Nanobody substitutions at a helical surface of a DUF2524 protein

The starting design is a 120-residue nanobody whose three binding loops rest against the helices of a DUF2524 domain-containing protein from Anaerobacillus. All structures and outcomes here are computed, so experiments might tell a different story.

Target sequence: MATHEQVKEQLQQVGEILQLAEEQLNSAKQVQGGDDIKYDEAQLQLEQINNHIERLLMSATPEQRDQLFRARQQVNQMQNKMILGI

Starting nanobody: ELQLVESGGGLVQAGGSLTVSCAASGDVSIYFALGWSRQAPGKERELVAEITLRGRTKYADTVKGRFTISRDNAKNTLYLQMNSLKPEDTAMYYCAAALRSGRLSDYSHWGQGTQVTVSG

This is the structural model for those sequences.
């Protein structure tokens, strides 16, 4: 069962990982290119946090579910941006 | 919030070996890096070993070839195997976690430390 504290912590971590991923996406757009290792690790972090969100959604209340859906959408959008490089 | 607890420190003879471990209270699989740092009395804390999500490792030159970092995500545990120990390895050893690059300033979660003392 998802607790208020678990959801709060998860949403905070999503925000931090999205910021890190955006930094790597922007770095990769530079003429000299970004750090391929850090880019790959950011993609893995997005995958892991997405899996966490999916697990919490299974036991979420309607209100918690709405918050988690929005977070998952942001994670998936960033995943797509990083795959396409845009 | 992630909490980290070190164990396995102690007194060991020069040339000996010791493994310290770090138990985590949460899922460490989202953290970009896990690491071990150490601090001797009157010295600045230094990062001695780091391991990433993909298992890539990095070591301080002073421990390279003697220390091995590993992680067990199933047990939420980080290890540091220390071989060929020297008196200058005497320090409080701390485990830590970072969501981003493995600079010491990027580590946001720290344990209380475990003392390793190497005698001649």
């Amino acid at each position: 069962m998802a607790t208020h504290e678990q959801v709060k912590e998860q949403l905070q971590q999503v925000g931090e990982i999205l910021q890190l991923a955006e930094e790597q996406l922007n770095s990769a757009k530079q003429v000299q290119g970004g750090d391929d290792i850090k880019y790959d690790e950011a993609q893995l972090q997005l995958e892991q946090i997405n899996n966490h969100i999916e697990r919490l959604l299974m036991s979420a209340t309607p209100e918690q579910r709405d918050q988690l859906f929005r977070a998952r959408q942001q994670v998936n959008q960033m995943q797509n941006k990083m795959i396409l490089g845009i | 919030e992630l909490q980290l607890v070190e164990s396995g420190g102690g007194l060991v003879q020069a040339g000996g070996s010791l493994t310290v471990s770090c138990a985590a209270s949460g899922d460490v699989s989202i953290y970009f890096a896990l690491g071990w740092s150490r601090q001797a009395p009157g010295k600045e804390r230094e990062l001695v070993a780091e391991i990433t999500l993909r298992g890539r490792t990095k070591y301080a030159d002073t421990v390279k070839g003697r220390f091995t970092i590993s992680r067990d995500n199933a047990k939420n545990t980080l290890y540091l195997q220390m071989n060929s120990l020297k008196p200058e390895d005497t320090a409080m050893y701390y485990c830590a976690a970072a969501l981003r690059s493995g600079r010491l300033s990027d580590y946001s979660h720290w344990g209380q430390g475990t003392q390793v003392t190497v005698s001649g």

Residues are numbered sequentially along each chain, without an antibody numbering scheme. In CDR1, Ile30 lies against a target patch containing Ile17 and Ile49. In CDR2, Leu53 meets target Leu44, while Arg54 and Arg56 pair with target Asp40 and Glu41. In CDR3, Leu99 and Arg100 reach target Glu16, Leu20 and Glu23. Every substitution is in the nanobody, and each variant is built on the incumbent, the best design so far.

1. Asp27 hydrogen-bonds to target His52, Tyr31 grazes target Gln13 and Gln45, and Phe32 rests on target Glu41. What do D27E, Y31K and F32W do together? Prediction: The variant ranks lower than the starting design. It has no reliable placement on the target, so there are no new contacts to explain the result.

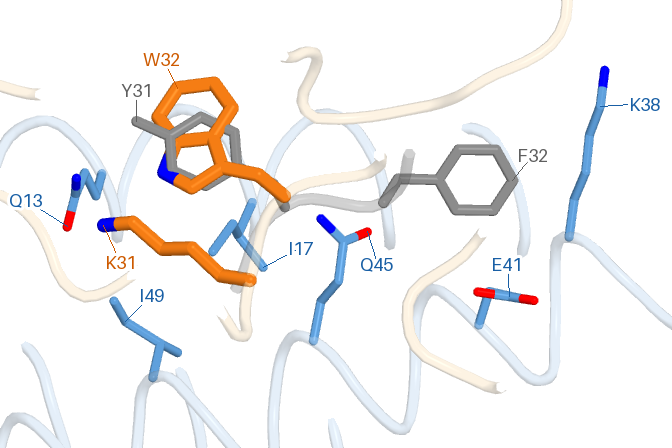
Y31K and F32W laid onto the earlier pose near target Gln13, Glu41 and Gln45, with old side chains gray, new ones orange and target residues blue. Dashes in these pictures mark polar contacts in a single prediction; only those that persist from model to model count as bonds in the text.

2. How does D27K fare with I30L and R100P? Asp27 contacts target His52, Ile30 packs against target Gln13, Ile17, Gln48 and Ile49, and Arg100 touches target Leu20 and pairs with Glu23. Prediction: Predicted binding is reduced, and the pose is uncertain. Proline cannot form a salt bridge and restricts the backbone, which may contribute, although its effect is not isolated.

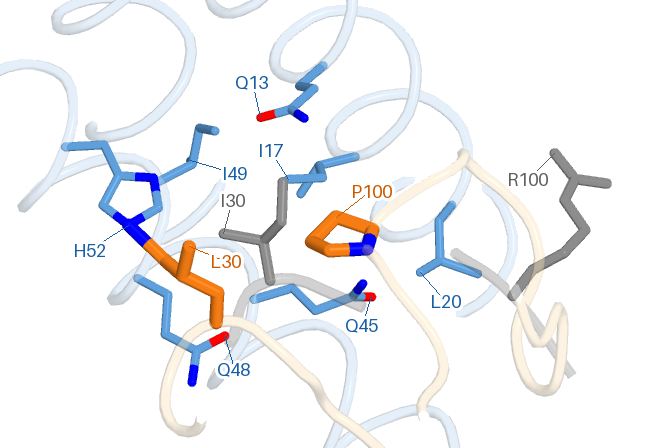
I30L and R100P beside target Ile17, Leu20, Gln48 and Ile49.

3. Leu53 lies against target Leu44 and Gln45, while Asp27 and Arg100 engage target His52 and Glu23, respectively. What follows from D27N, L53R and R100N? Prediction: This variant ranks worse, with no dependable pose. Placing a charge beside target Leu44 and removing the partner of target Glu23 are both plausible costs.

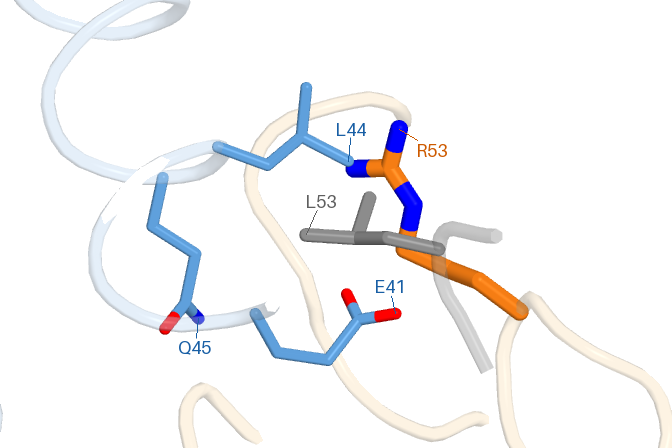
L53R beside target Glu41, Leu44 and Gln45.

4. What happens with F32H, R54N and L99F? Phe32 touches target Glu41, Arg54 forms a salt bridge with target Asp40, and Leu99 rests on target Glu16, with a backbone hydrogen bond to target Gln45. Prediction: Predicted affinity falls, and the complex is poorly defined. Neutral asparagine gives up the charge pairing, and phenylalanine may be too bulky for the leucine's place.

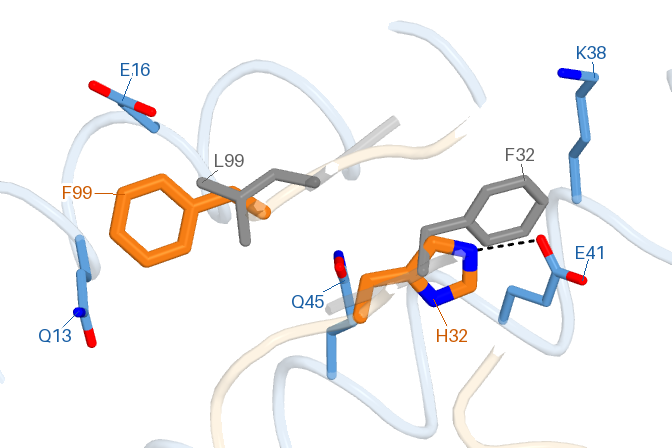
L99F and F32H near target Glu16, Glu41 and Gln45.

5. Tyr31 brushes target Gln13 and Gln45, Phe32 meets target Glu41, and Arg100 spans target Leu20 and Glu23. How do the aromatic substitutions Y31W, F32W and R100F compare? Prediction: They rank lower and yield no trustworthy arrangement. Large rings offer surface to bury, but that may not repay crowding or a lost salt bridge.

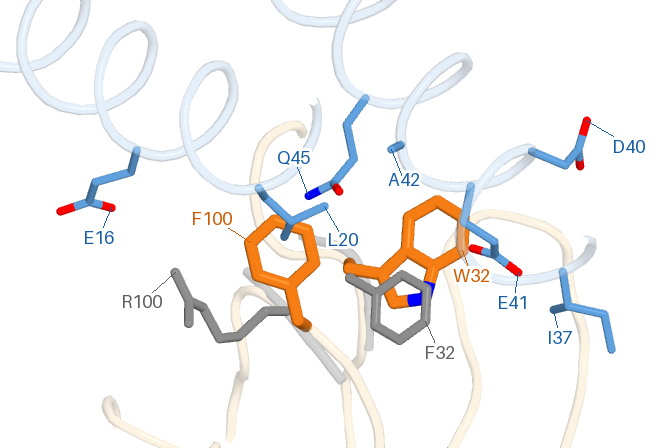
R100F and F32W laid onto the earlier pose near target Glu16, Leu20 and Glu41.

6. What is the effect of D27Q, I30T and F32H, where Asp27 bonds to target His52, Ile30 covers the patch around target Ile17 and Ile49, and Phe32 touches target Glu41? Prediction: Predicted binding is essentially unchanged, and the starting design remains the incumbent. Gln27 hydrogen-bonds to target Gln10 and His52, Thr30 to target Gln13, and His32 to target Glu41. However, position 30 leaves target Ile17, and binder Thr52 and Arg54 lose their bond and packing with Glu41. The gains and losses appear to cancel.

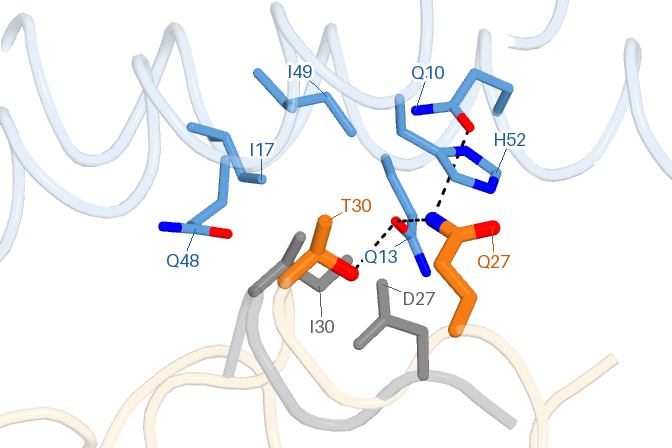
I30T and D27Q near target Gln10, Gln13, Ile17 and His52.

7. Asp27 and Ser29 hydrogen-bond to target His52 and Gln48, respectively, and Leu99 leans on target Glu16. Where do D27T, S29H and L99H leave the design? Prediction: It ranks worse, and its placement is unresolved. The substitutions may disturb those bonds or the leucine's packing, but their effects cannot be separated.

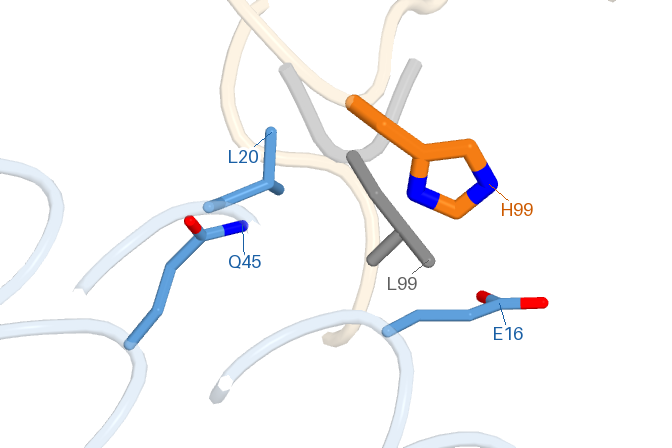
L99H beside target Glu16, Leu20 and Gln45.

8. What comes of R54Y, L99N and R100W, given that Arg54 pairs with target Asp40, Leu99 touches target Glu16, and Arg100 pairs with target Glu23? Prediction: Predicted binding is reduced, with no clear pose. Taking positive charges away from this acidic surface is a likely contributor.

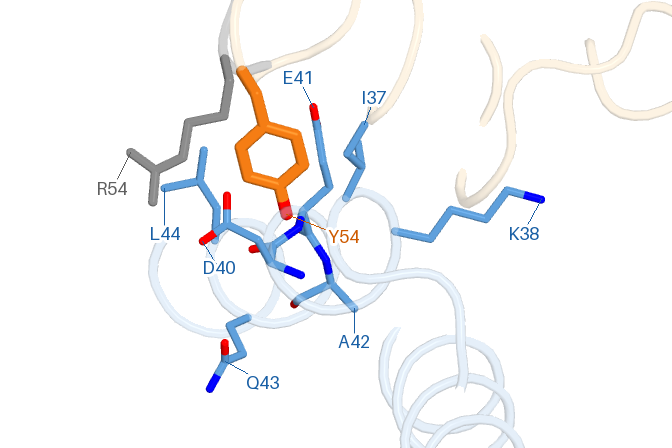
R54Y laid onto the earlier pose near target Asp40, Glu41 and Leu44.

9. Val28 has no lasting target contact, Ser29 bonds to target Gln48, and Ile30 sits against target Gln13, Ile17, Gln48 and Ile49. What do V28T, S29F and I30V do? Prediction: The variant ranks far higher and becomes the incumbent. The pose shifts: Thr28 meets target Glu9 and Gln13, Val30 keeps only target Gln48, and Phe29 has no steady partner. Asp27 gains backbone hydrogen bonds with target Glu9 and Gln10, though its charge now lies near that of Glu9, and some contacts with target Glu41 disappear. Binder Tyr31, itself unchanged, now covers the patch Ile30 held and hydrogen-bonds to target Gln10. Seating this larger ring there may explain the gain, which cannot be assigned to any one substitution.

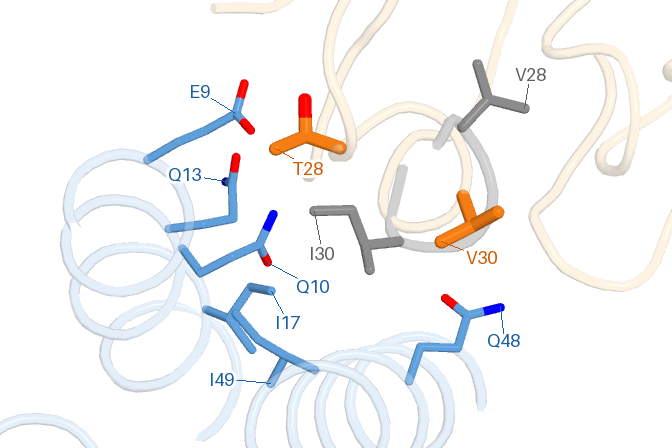
I30V and V28T near target Glu9, Gln13, Ile17 and Gln48.

10. How do Y31W and R54N fare, with Tyr31 now on target Gln10, Gln13, Ile17, Gln48 and Ile49, and Arg54 on target Asp40 and Leu44? Prediction: Predicted affinity falls sharply, and no credible pose emerges. Tryptophan is larger and lacks tyrosine's hydroxyl, while asparagine cannot keep the salt bridge. Either or both could be responsible.

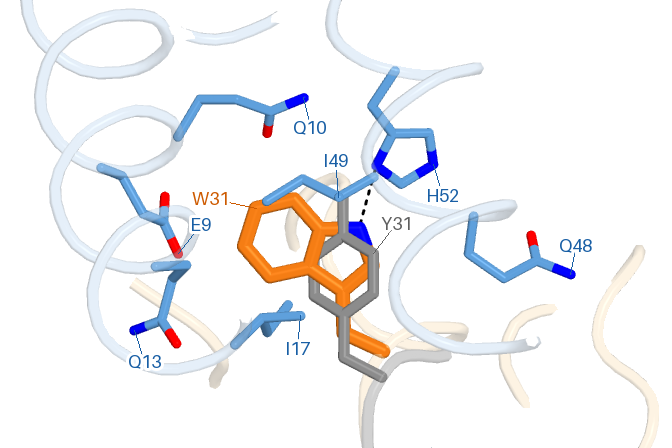
Y31W among target Gln10, Gln13, Ile17, Gln48 and Ile49.

11. Thr52 rests on target Glu41, Leu53 lies against target Leu44 and Gln45, and Ser101 skims target Lys38 and Glu41. What results from T52D, L53V and S101G? Prediction: The variant ranks far worse and cannot be placed reliably. Aspartate may repel target Glu41, and the shorter valine may reach target Leu44 less well.

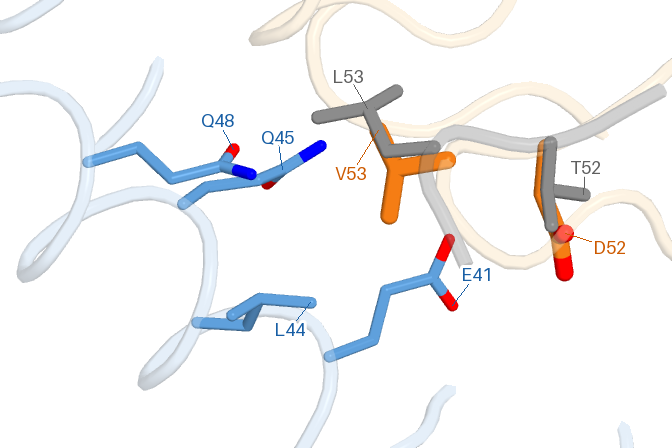
L53V and T52D beside target Glu41, Leu44 and Gln45.

12. What about T28K, L53N and R54Y? Thr28 touches target Glu9 and Gln13, Leu53 contacts target Leu44 and Gln45, and Arg54 pairs with target Asp40. Prediction: Predicted binding is greatly reduced, leaving the geometry uncertain. CDR2 plausibly loses both nonpolar packing and charge pairing, while the lysine's part is unknown.

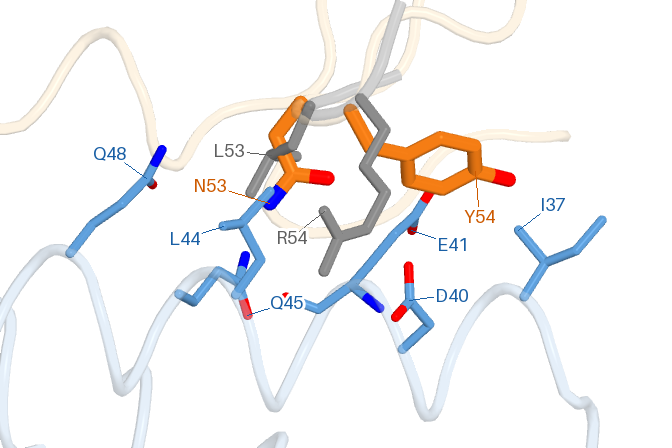
R54Y and L53N laid onto the earlier pose near target Asp40, Leu44 and Gln45.

13. Thr52 touches target Glu41 without a hydrogen bond, and Lys58 makes no persistent target contact. How do T52S and K58N compare with the incumbent? Prediction: Predicted binding is improved, and both substitutions carry forward. Ser52 hydrogen-bonds to target Glu41, perhaps because its hydroxyl turns more freely without threonine's methyl group. Elsewhere, binder Asp27 leaves target Glu9 and Gln10 for a hydrogen bond to target His52 and a salt bridge with target Arg55, and binder Thr28 settles against His52. Trading repulsion for attraction may help, though neither substitution is tested alone.

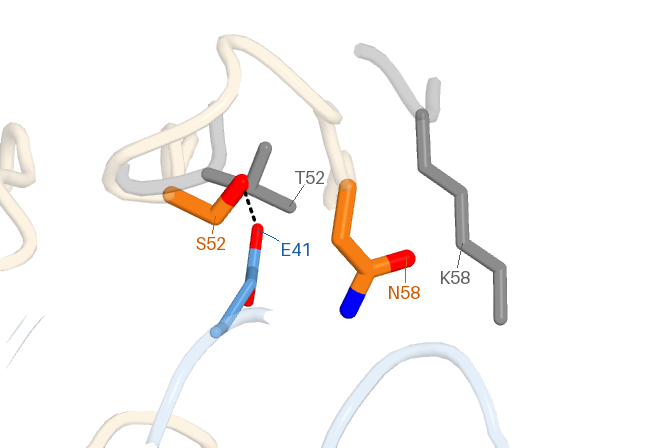
T52S and K58N with target Glu41.

14. What happens with D27L, Y31E and L53R? Asp27 engages target His52 and Arg55, Tyr31 covers target Ile17 and Ile49 while bonding to Gln10 and Gln13, and Leu53 meets target Leu44. Prediction: The design ranks far lower, with no well-defined complex. A likely reason is that charges arrive at nonpolar contacts just as a salt bridge is removed.

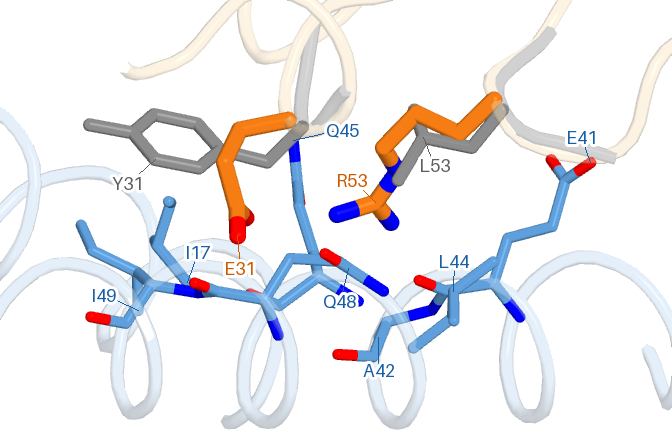
Y31E and L53R laid onto the earlier pose near target Ile17, Leu44 and Ile49.

15. Tyr31 occupies the patch around target Ile17 and Ile49, Leu53 rests on target Leu44 and Gln45, and Asn58 has no regular partner. What do Y31I, L53K and the reversal N58K bring? Prediction: Predicted affinity falls steeply, and the pose is undetermined. Isoleucine is nonpolar but supplies neither a ring nor a hydroxyl, and lysine may suit target Leu44 poorly.

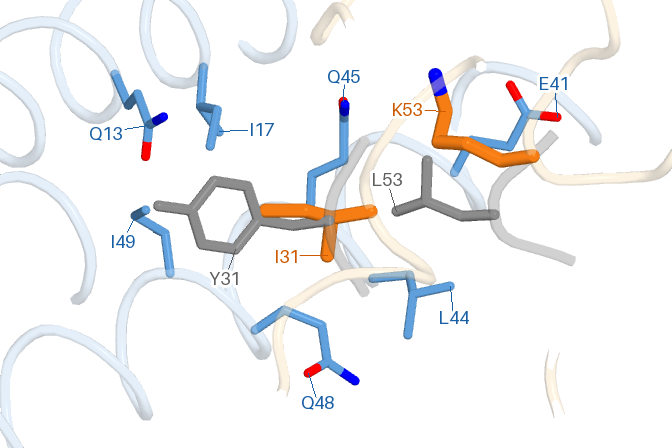
Y31I and L53K near target Gln13, Ile17, Leu44 and Ile49.

16. How do R56Y, D106Y and S108K fare, when Arg56 now contacts only target Ile37, and Asp106 and Ser108 have no sustained target contact? Prediction: The variant ranks better and becomes the incumbent. Tyr56 keeps the packing against target Ile37, binder Leu53 gains a backbone hydrogen bond with target Glu41, and Tyr106 and Lys108 find no steady partners. A ring may suit Ile37 better than a charged side chain does, but indirect effects from CDR3 are also possible.

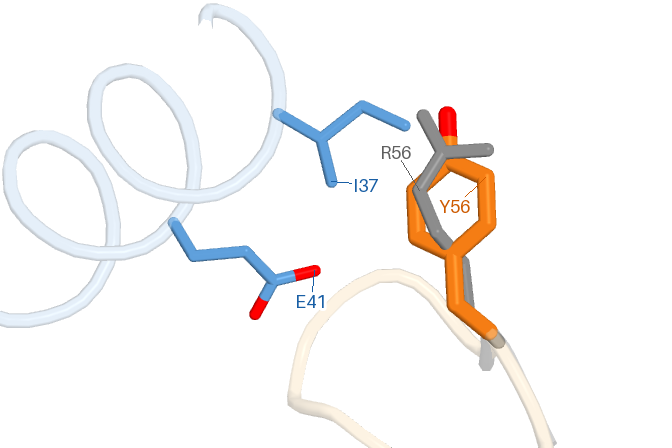
R56Y beside target Ile37 and Glu41.

Variant 16 is the best design overall and ranks far higher than the start, with a confidently modelled interface. It carries V28T, S29F, I30V, T52S, R56Y, K58N, D106Y and S108K.

Final nanobody: ELQLVESGGGLVQAGGSLTVSCAASGDTFVYFALGWSRQAPGKERELVAEISLRGYTNYADTVKGRFTISRDNAKNTLYLQMNSLKPEDTAMYYCAAALRSGRLSYYKHWGQGTQVTVSG

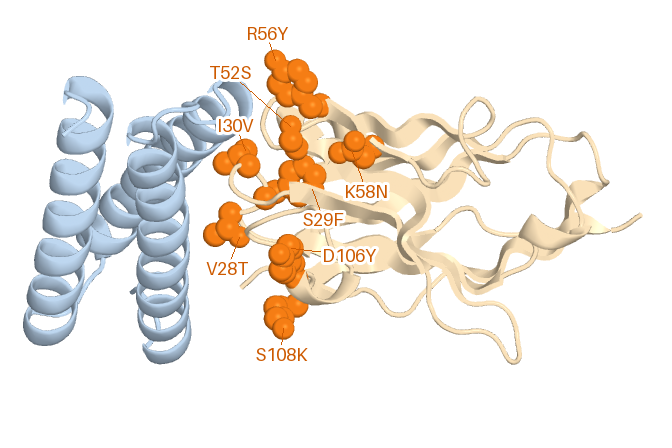
The whole final complex, with the target pale blue, the binder pale orange and side chains that differ from the start as orange spheres.

The predictions favor a binder that covers this target's small nonpolar patches and matches the polar groups around them. In CDR1, that means tyrosine at 31, with its ring on target Ile17 and Ile49 and hydrogen bonds to target Gln10 and Gln13. It sits there in a loop carrying Thr28, Phe29 and Val30, while an acidic residue at 27 meets target His52 and Arg55.

In CDR2, the favored pattern is a small hydroxyl at 52 for target Glu41, leucine at 53 for target Leu44, arginine at 54 for target Asp40, and a side chain such as tyrosine at 56 for target Ile37. In CDR3, Leu99 packs against target Gln13, Glu16 and Ile17, and Arg100 lies across target Leu20 to pair with target Glu23.

The predictions disfavor replacing Tyr31, Leu53, Arg54, Leu99 or Arg100, or putting an acid at binder position 52. Every variant that does so ranks lower, but each contains other substitutions too, so the evidence is stronger for the overall pattern than for any single residue.